The target is a DUF4180 domain-containing protein from Alphaproteobacteria, possibly a single domain of it: MKVVELPKSGPLLSTEADAIDVIGSLYGEDADWIAIPVERMASDVWQLKTRLAGLFVQKLLNYRLHPAFIGDLSAEIAASDALRDYVRECNRRRDVLFVPTRAELDALL

The starting binder is a nanobody, numbered sequentially along its chain: DVQLVESGGGLVQPGGSLRLSCAASESIFSILFMAWYRQGPGEQRELVAVILLGDITNYADSVKGRFTISRDNAKNMVYLLMSNLRPEDTAVYYCNRSIDSPWGQGTQVTVSS

Computed backbone of the complex, before any changes:
């Protein structure tokens, strides 16, 4: 399992075009997982009615790149039953992971 | 912020069993990650067992097959069922949401022949 981690600072990500840019930036890395600090995602991604999260994630998965979102989404999850259920199902499938730190991601891979 | 309190430790003979409890001060239904850690005398704290939102679990090699982590969202509890205990399992056990989160006081487990 090869993990490539994005830096915590950088342009905010939200769209399928952003996912394509991420995929392109990993050309030649042969990454299996991309660790994405939650700070790198635009906040409206976690409002599931926007469909941004689903489309962004699905684009990555289509390229065999599994996102792991690193950080604290406790407030967002507490405010939205839909987001909690999405995160729960992603983790249950094990093809997209939500974890608090990189060390805890590594403990699961 | 959620407060976590460990309990259920004690003195037990090799081969014995204990169930540790981690009581949360509020709902754990939305908590992404819960884990048990342990720290033996003069040792660094090590990860023992994890449970992720979605009920994925994993274990340190030293405890696989002997320890089971579980959660009860209705009771706001996380458990560590320890069986076939060995002297090397002697440690203070902690539950936490992340290694970066504040640590509680832990619960002492002593396995002594």
């Amino acid at each position: 399992m090869k993990v490539v981690e994005l830096p915590k600072s950088g342009p905010l990500l939200s769209t399928e075009a952003d996912a394509i840019d991420v995929i392109g930036s990993l050309y030649g890395e042969d990454a299996d997982w991309i660790a994405i600090p939650v700070e790198r995602m635009a906040s409206d991604v976690w409002q599931l009615k926007t469909r941004l999260a689903g489309l962004f994630v699905q684009k990555l998965l289509n390229y065999r790149l599994h996102p792991a979102f690193i950080g604290d989404l406790s407030a967002e999850i507490a405010a939205s039953d839909a987001l909690r259920d999405y995160v729960r199902e992603c983790n249950r499938r094990r093809d997209v992971l939500f974890v608090p730190t990189r060390a805890e991601l590594d403990a699961l891979l | 912020d959620v407060q976590l309190v460990e309990s259920g430790g004690g003195l037990v003979q090799p081969g014995g069993s204990l169930r540790l409890s981690c009581a949360a001060s509020e709902s754990i239904f939305s908590i992404l990650f819960m884990a048990w850690y342990r720290q033996g005398p003069g040792e660094q704290r090590e990860l023992v067992a994890v449970i992720l939102l979605g009920d994925i679990t994993n274990y340190a090699d030293s405890v696989k097959g002997r320890f089971t982590i579980s959660r009860d969202n209705a009771k706001n509890m996380v458990y560590l069922l320890m069986s076939n205990l060995r002297p090397e399992d002697t440690a203070v056990y902690y539950c936490n949401r992340s290694i970066d989160s504040p640590w509680g006081q832990g619960t002492q487990v002593t396995v002594s022949s």

Every structure here is a computed model, and every binding outcome is a prediction drawn from such models, not a measurement.

What happens to predicted affinity when F33N is introduced into the binder? F33, in CDR1, rests against the target's P100 and E104.

Prediction: Affinity falls, and the starting design remains the parent sequence. The complex cannot be modeled reliably, but a small polar amide is probably a poor substitute for an aromatic ring lying against proline.

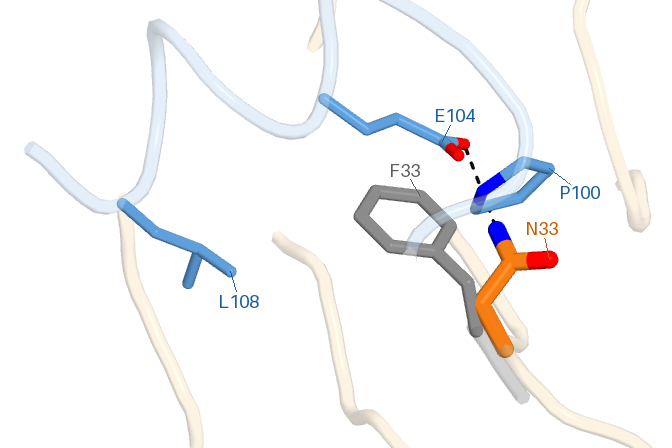
F33N beside target P100, E104 and L108, with the old side chain gray, the new one orange and the target's residues blue. In every panel, a dashed line is a polar contact in that particular model; the description keeps to bonds found in a majority of the models.

Is L32N with F33G something I'd regret ordering? In CDR1, L32 touches target I77 and F98, while F33 covers P100 and E104.

Prediction: No, binding improves, and both mutations enter the parent sequence. N32 hydrogen-bonds to the backbone of target F98, while G33 only grazes P100. Binder R97 gains a salt bridge to target D72, though binder Y37 loses its hydrogen bond to E104. The new polar contacts may outweigh the missing ring, but this pair cannot tell us which mutation helps.

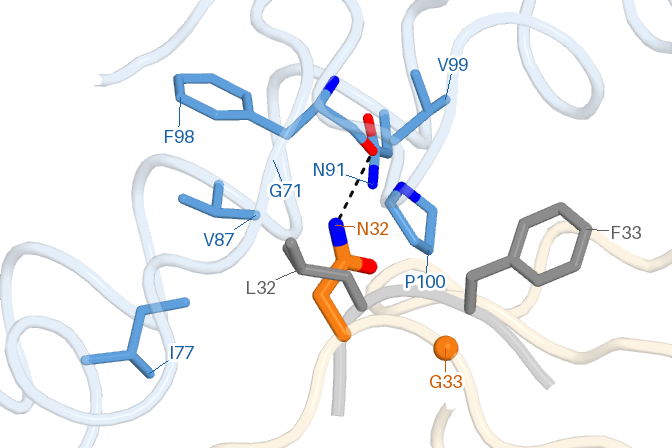
L32N and F33G near target I77, N91, F98 and P100.

Should I31L with G54R be avoided? I31 in CDR1 just brushes target S74, and G54 in CDR2 sits at the fringe of target R88 and R92.

Prediction: Yes, binding drops sharply, and we discard both. No dependable pose emerges. An arginine beside two target arginines plausibly brings repulsion and crowding, although I31L could contribute.

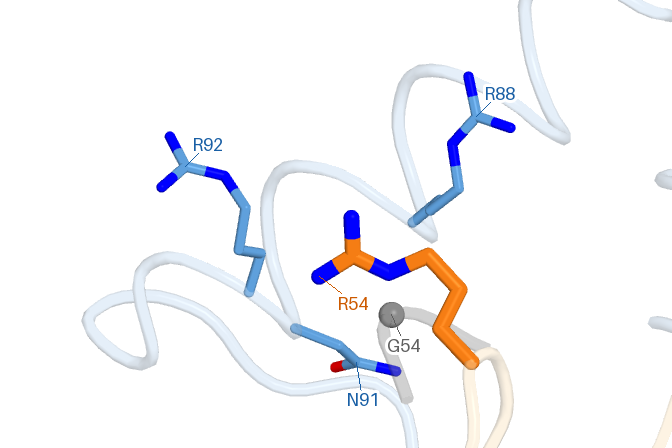
G54R near target R88, N91 and R92.

Into which bin would you sort G33I with L53Y: stronger, weaker or no change? G33 scarcely reaches target P100. L53, in CDR2, leans on target V87 and hydrogen-bonds through its backbone to N91.

Prediction: A much weaker binder, so the parent sequence stays. The model cannot place this candidate with confidence. Tyrosine may be too bulky against the target helix, or branched isoleucine may fit badly at 33; we cannot separate the two.

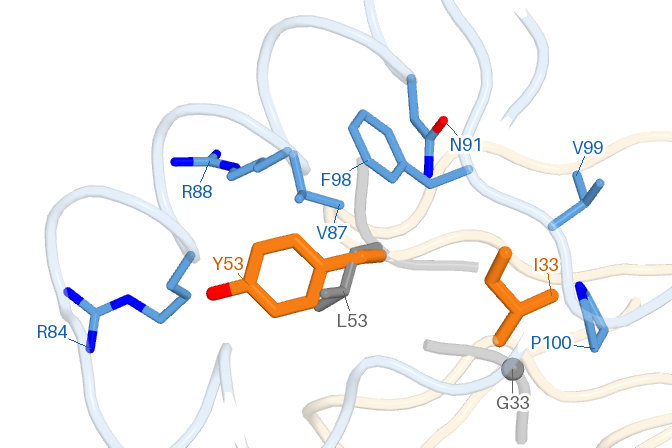
L53Y and G33I near target V87, N91 and P100.

Would you say L53R alone pushes predicted affinity up or down? It replaces that same leucine, with its side chain on target V87 and its backbone bonded to N91.

Prediction: Down, a long way, and we keep the leucine. There is no trustworthy structure to inspect, but target R84 and R88 flank this spot. A long, positively charged side chain probably suits it less than a compact hydrophobic one.

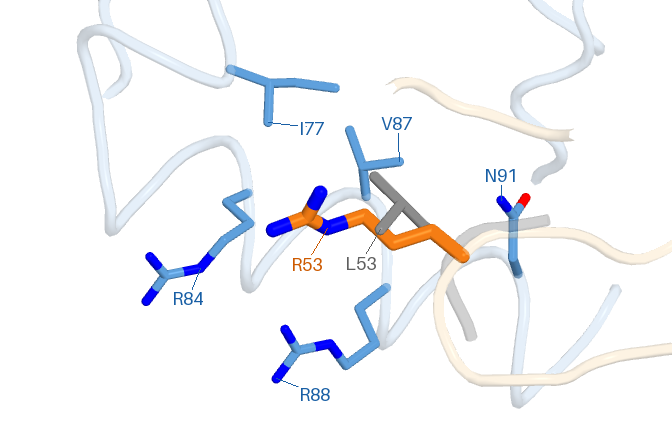
L53R among target I77, R84, V87, R88 and N91.

What happens to predicted affinity with I56D? This CDR2 isoleucine lies against target N91, R94 and L108.

Prediction: Affinity falls steeply, with no convincing pose, and I56 stays. You might expect aspartate to pair with R94. More likely, the site needs a nonpolar surface against L108 and the arginine's hydrocarbon stem, where shielding a charge from water is costly.

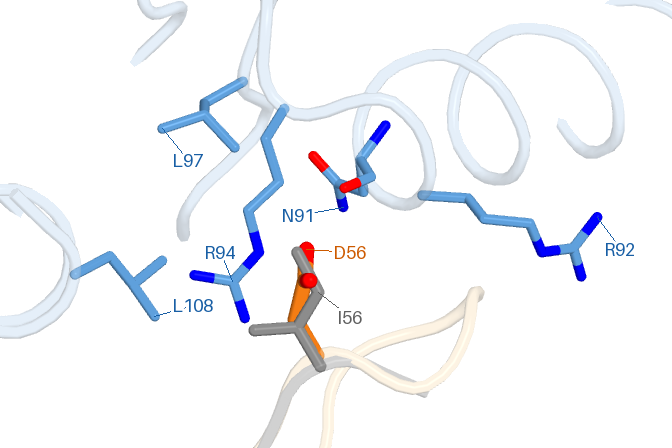
I56D, with the variant laid onto the parent's pose, near target N91, R94 and L108.

Would I regret ordering F29W with L53Y? F29 in CDR1 lies along target R84, and L53 meets V87 and N91.

Prediction: Probably; binding gets much worse, and neither mutation is kept. The binder's placement is again uncertain. Both candidates containing L53Y fare badly, which casts suspicion on the tyrosine without clearing the tryptophan.

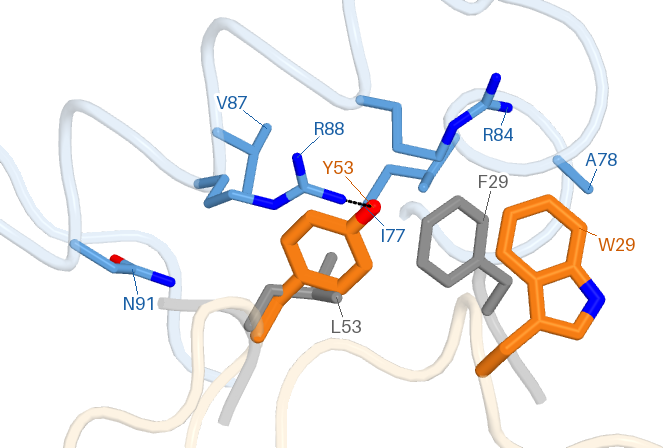
L53Y and F29W near target I77, R84, V87 and N91.

Should I56V be avoided? We return to the isoleucine touching target N91, R94 and L108, and shorten it by one carbon.

Prediction: No, it boosts binding and joins the parent sequence. Valine keeps the same partners, while new hydrogen bonds link binder N32 to target N91, binder S98 to E104, and the backbone of binder F29 to R84. Unlike aspartate, valine preserves the nonpolar contact, and its smaller size may let the binder settle more closely.

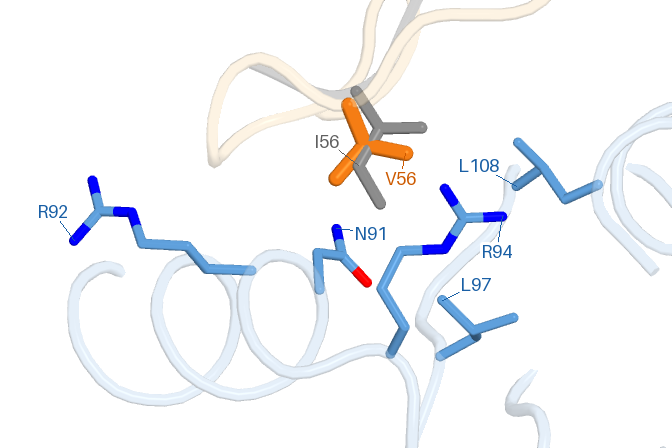
I56V beside target N91, R94 and L108.

Where does I99F belong: stronger binder, weaker binder or no change? I99, in CDR3, contacts target D72 and P100.

Prediction: Weaker binder, so I99 remains. Phenylalanine keeps those contacts and reaches target G71, but the hydrogen bonds from binder F29 to R84 and from binder N32 to N91 disappear. The larger ring may nudge the binder out of position, gaining locally while losing elsewhere.

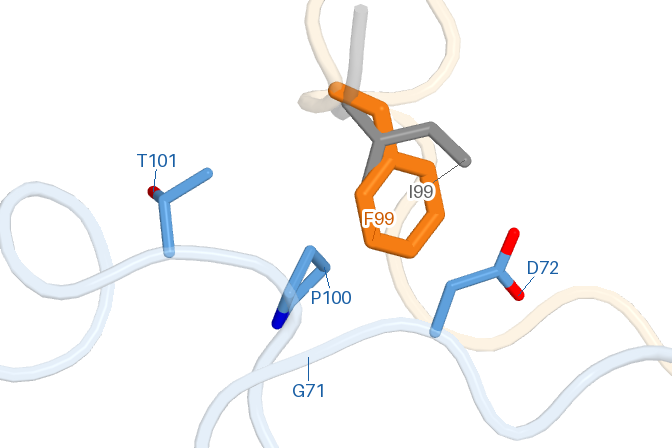
I99F beside target G71, D72, P100 and T101.

Do N32R and L53P together push predicted affinity up or down? N32 hydrogen-bonds to target N91 and the F98 backbone. L53 now nestles against target I77, R84 and V87, with its backbone still bonded to N91.

Prediction: Far down, and the parent sequence is unchanged. The model finds no secure arrangement. Arginine is probably too long to reproduce the asparagine's bonds, and proline restricts the loop and lacks a backbone NH. Either could be responsible.

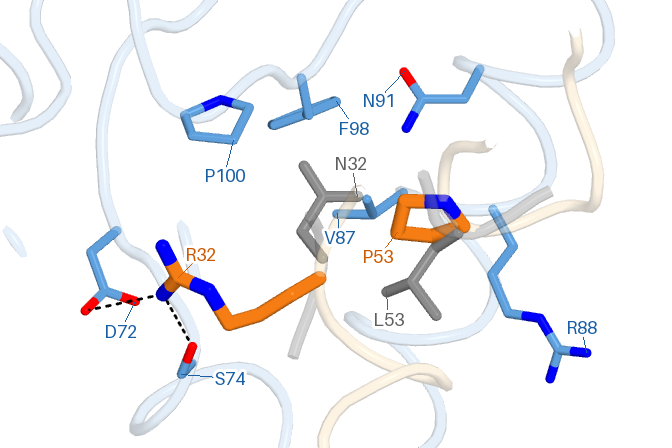
L53P and N32R near target V87, N91 and F98.

What happens to predicted affinity when G33E and I99V go in together? G33 makes only glancing contact with target P100, while I99 touches both P100 and D72.

Prediction: Affinity falls heavily, and we drop both. With no reliable complex, we can only infer that glutamate is unwelcome near the largely nonpolar V99 and P100 of the target and its acidic E104. The valine's share is unknown.

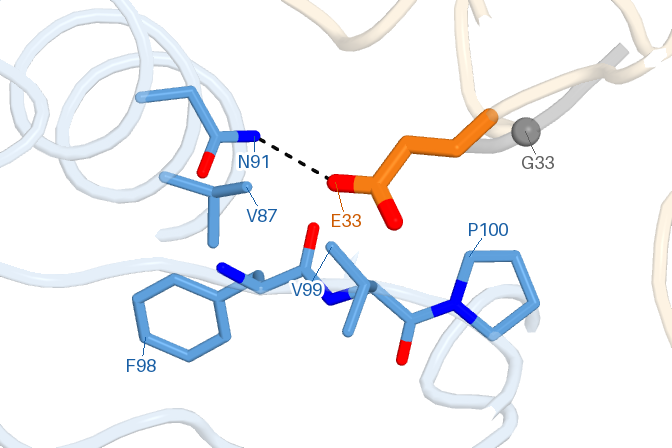
G33E near target F98, V99 and P100.

Is F29S an order I'd regret? F29 rests on target R84 and also hydrogen-bonds to it through its backbone.

Prediction: No, binding improves, and S29 is carried forward. Serine hardly reaches R84, binder V50 loses contact with target E104, and binder N58 loses L108. The contacts do not explain the gain, though the ring is evidently dispensable in these models.

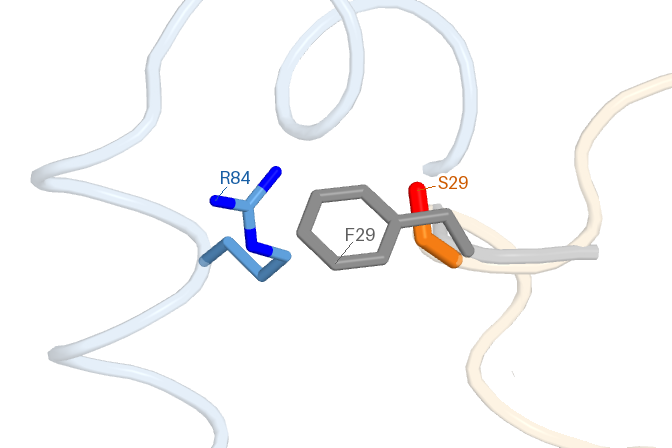
F29S beside target R84.

Should G33N with G54R be avoided? Both glycines make only faint contact, G33 with target P100 and G54 with R88 and R92.

Prediction: Yes, binding drops greatly, and both glycines stay. No credible pose is found. Asparagine at 33 has already fared poorly alone, and G54R again puts a positive charge beside target arginines, so both are suspect.

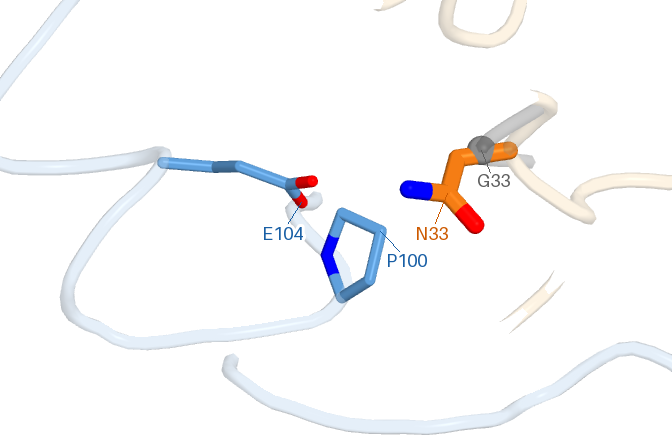
G33N, with the variant laid onto the parent's pose, near target P100 and E104.

Which bin takes I99E: stronger, weaker or no change? Here the isoleucine against target D72 and P100 becomes an acid.

Prediction: A much weaker binder, which we set aside. E99 leaves both partners and only skims target T101. Binder L52 and S98 also lose P100, and a few new contacts elsewhere do not compensate. Repulsion from target D72 and E104, together with the lost hydrophobic contact, is the likely cause.

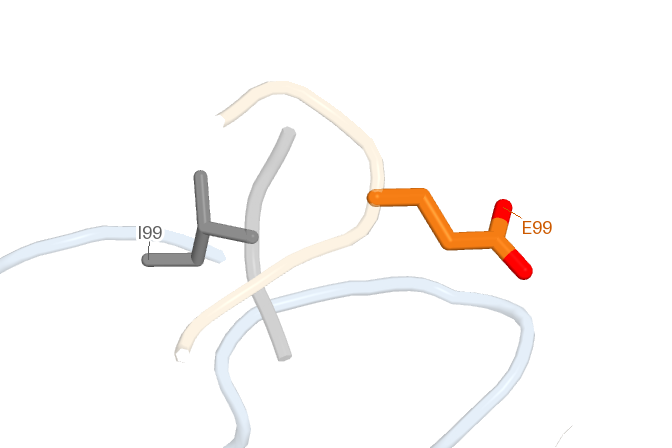
I99E, with the parent binder laid onto the new pose and no target residue close enough to be drawn.

Does G33F move predicted affinity up or down? G33 still just grazes target P100, and this mutation restores the starting residue.

Prediction: Up, by a wide margin, giving a new parent sequence. The ring covers target V99, P100 and E104, and binder Y37 regains its hydrogen bond to E104, although some CDR2 contacts are lost. A broad aromatic face seems to fill space that glycine leaves empty. This suggests that the earlier double mutation improved despite F33G.

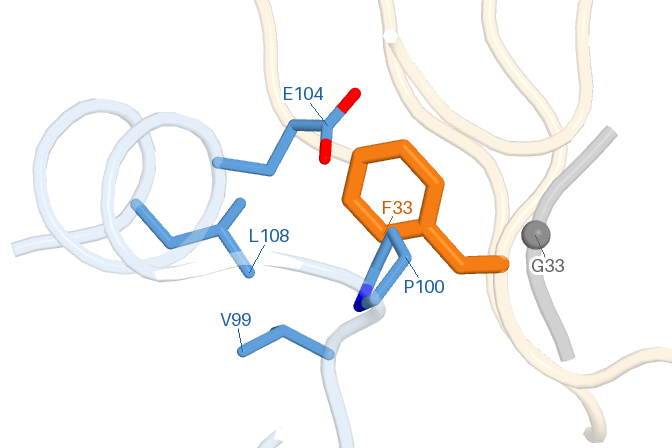
G33F against target V99, P100, E104 and L108.

What happens to predicted affinity with N32L, also a return to the starting residue? N32 touches target V87 and hydrogen-bonds to N91 and the F98 backbone.

Prediction: Affinity falls sharply, so we retain N32. Leucine contacts target F98 and V99, but its side chain cannot form hydrogen bonds, and binder I99 loses its packing against T101 and E104. This single mutation isolates the asparagine's value, which probably comes from satisfying polar groups within the interface.

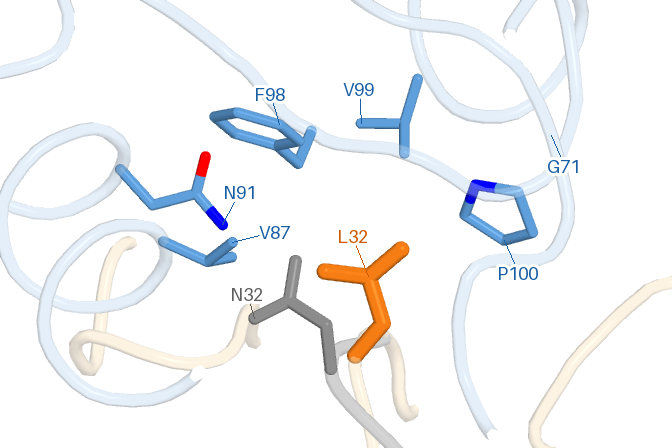
N32L near target V87, N91, F98 and V99.

The best design overall carries F29S, L32N and I56V, with F33 restored. Its interface is confidently modeled, and it is predicted to bind far better than the start.

Its sequence is: DVQLVESGGGLVQPGGSLRLSCAASESISSINFMAWYRQGPGEQRELVAVILLGDVTNYADSVKGRFTISRDNAKNMVYLLMSNLRPEDTAVYYCNRSIDSPWGQGTQVTVSS

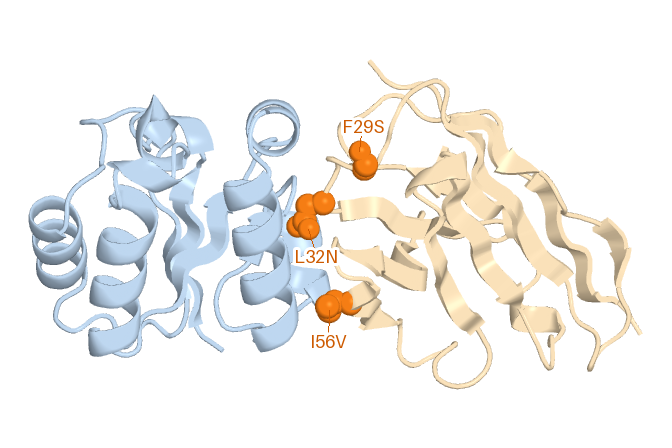
The whole final complex, with the target pale blue, the binder pale orange and the side chains that differ from the start as orange spheres.

What, then, does this target want? The predictions favor a polar anchor beside an aromatic one in CDR1: binder N32 bonding to target N91 and the F98 backbone, and binder F33 covering V99, P100 and E104. They favor modest aliphatic side chains in CDR2, with L53 against target I77 and V56 against N91, and isoleucine at CDR3 position 99, against target T101 and E104. At binder position 29, a small serine does better than phenylalanine.

Around these, the final model shows binder R97 pairing with target D72 and S74, and framework Y37 bonding to E104, though neither binder position is tested by mutation.

The predictions argue against arginine at binder position 53, acids at 56 and 99, phenylalanine at 99, leucine at 32, and glycine or asparagine at 33. Tyrosine or proline at 53, arginine at 32 or 54, and isoleucine or glutamate at 33 also look unfavorable, but that evidence comes only from paired mutations.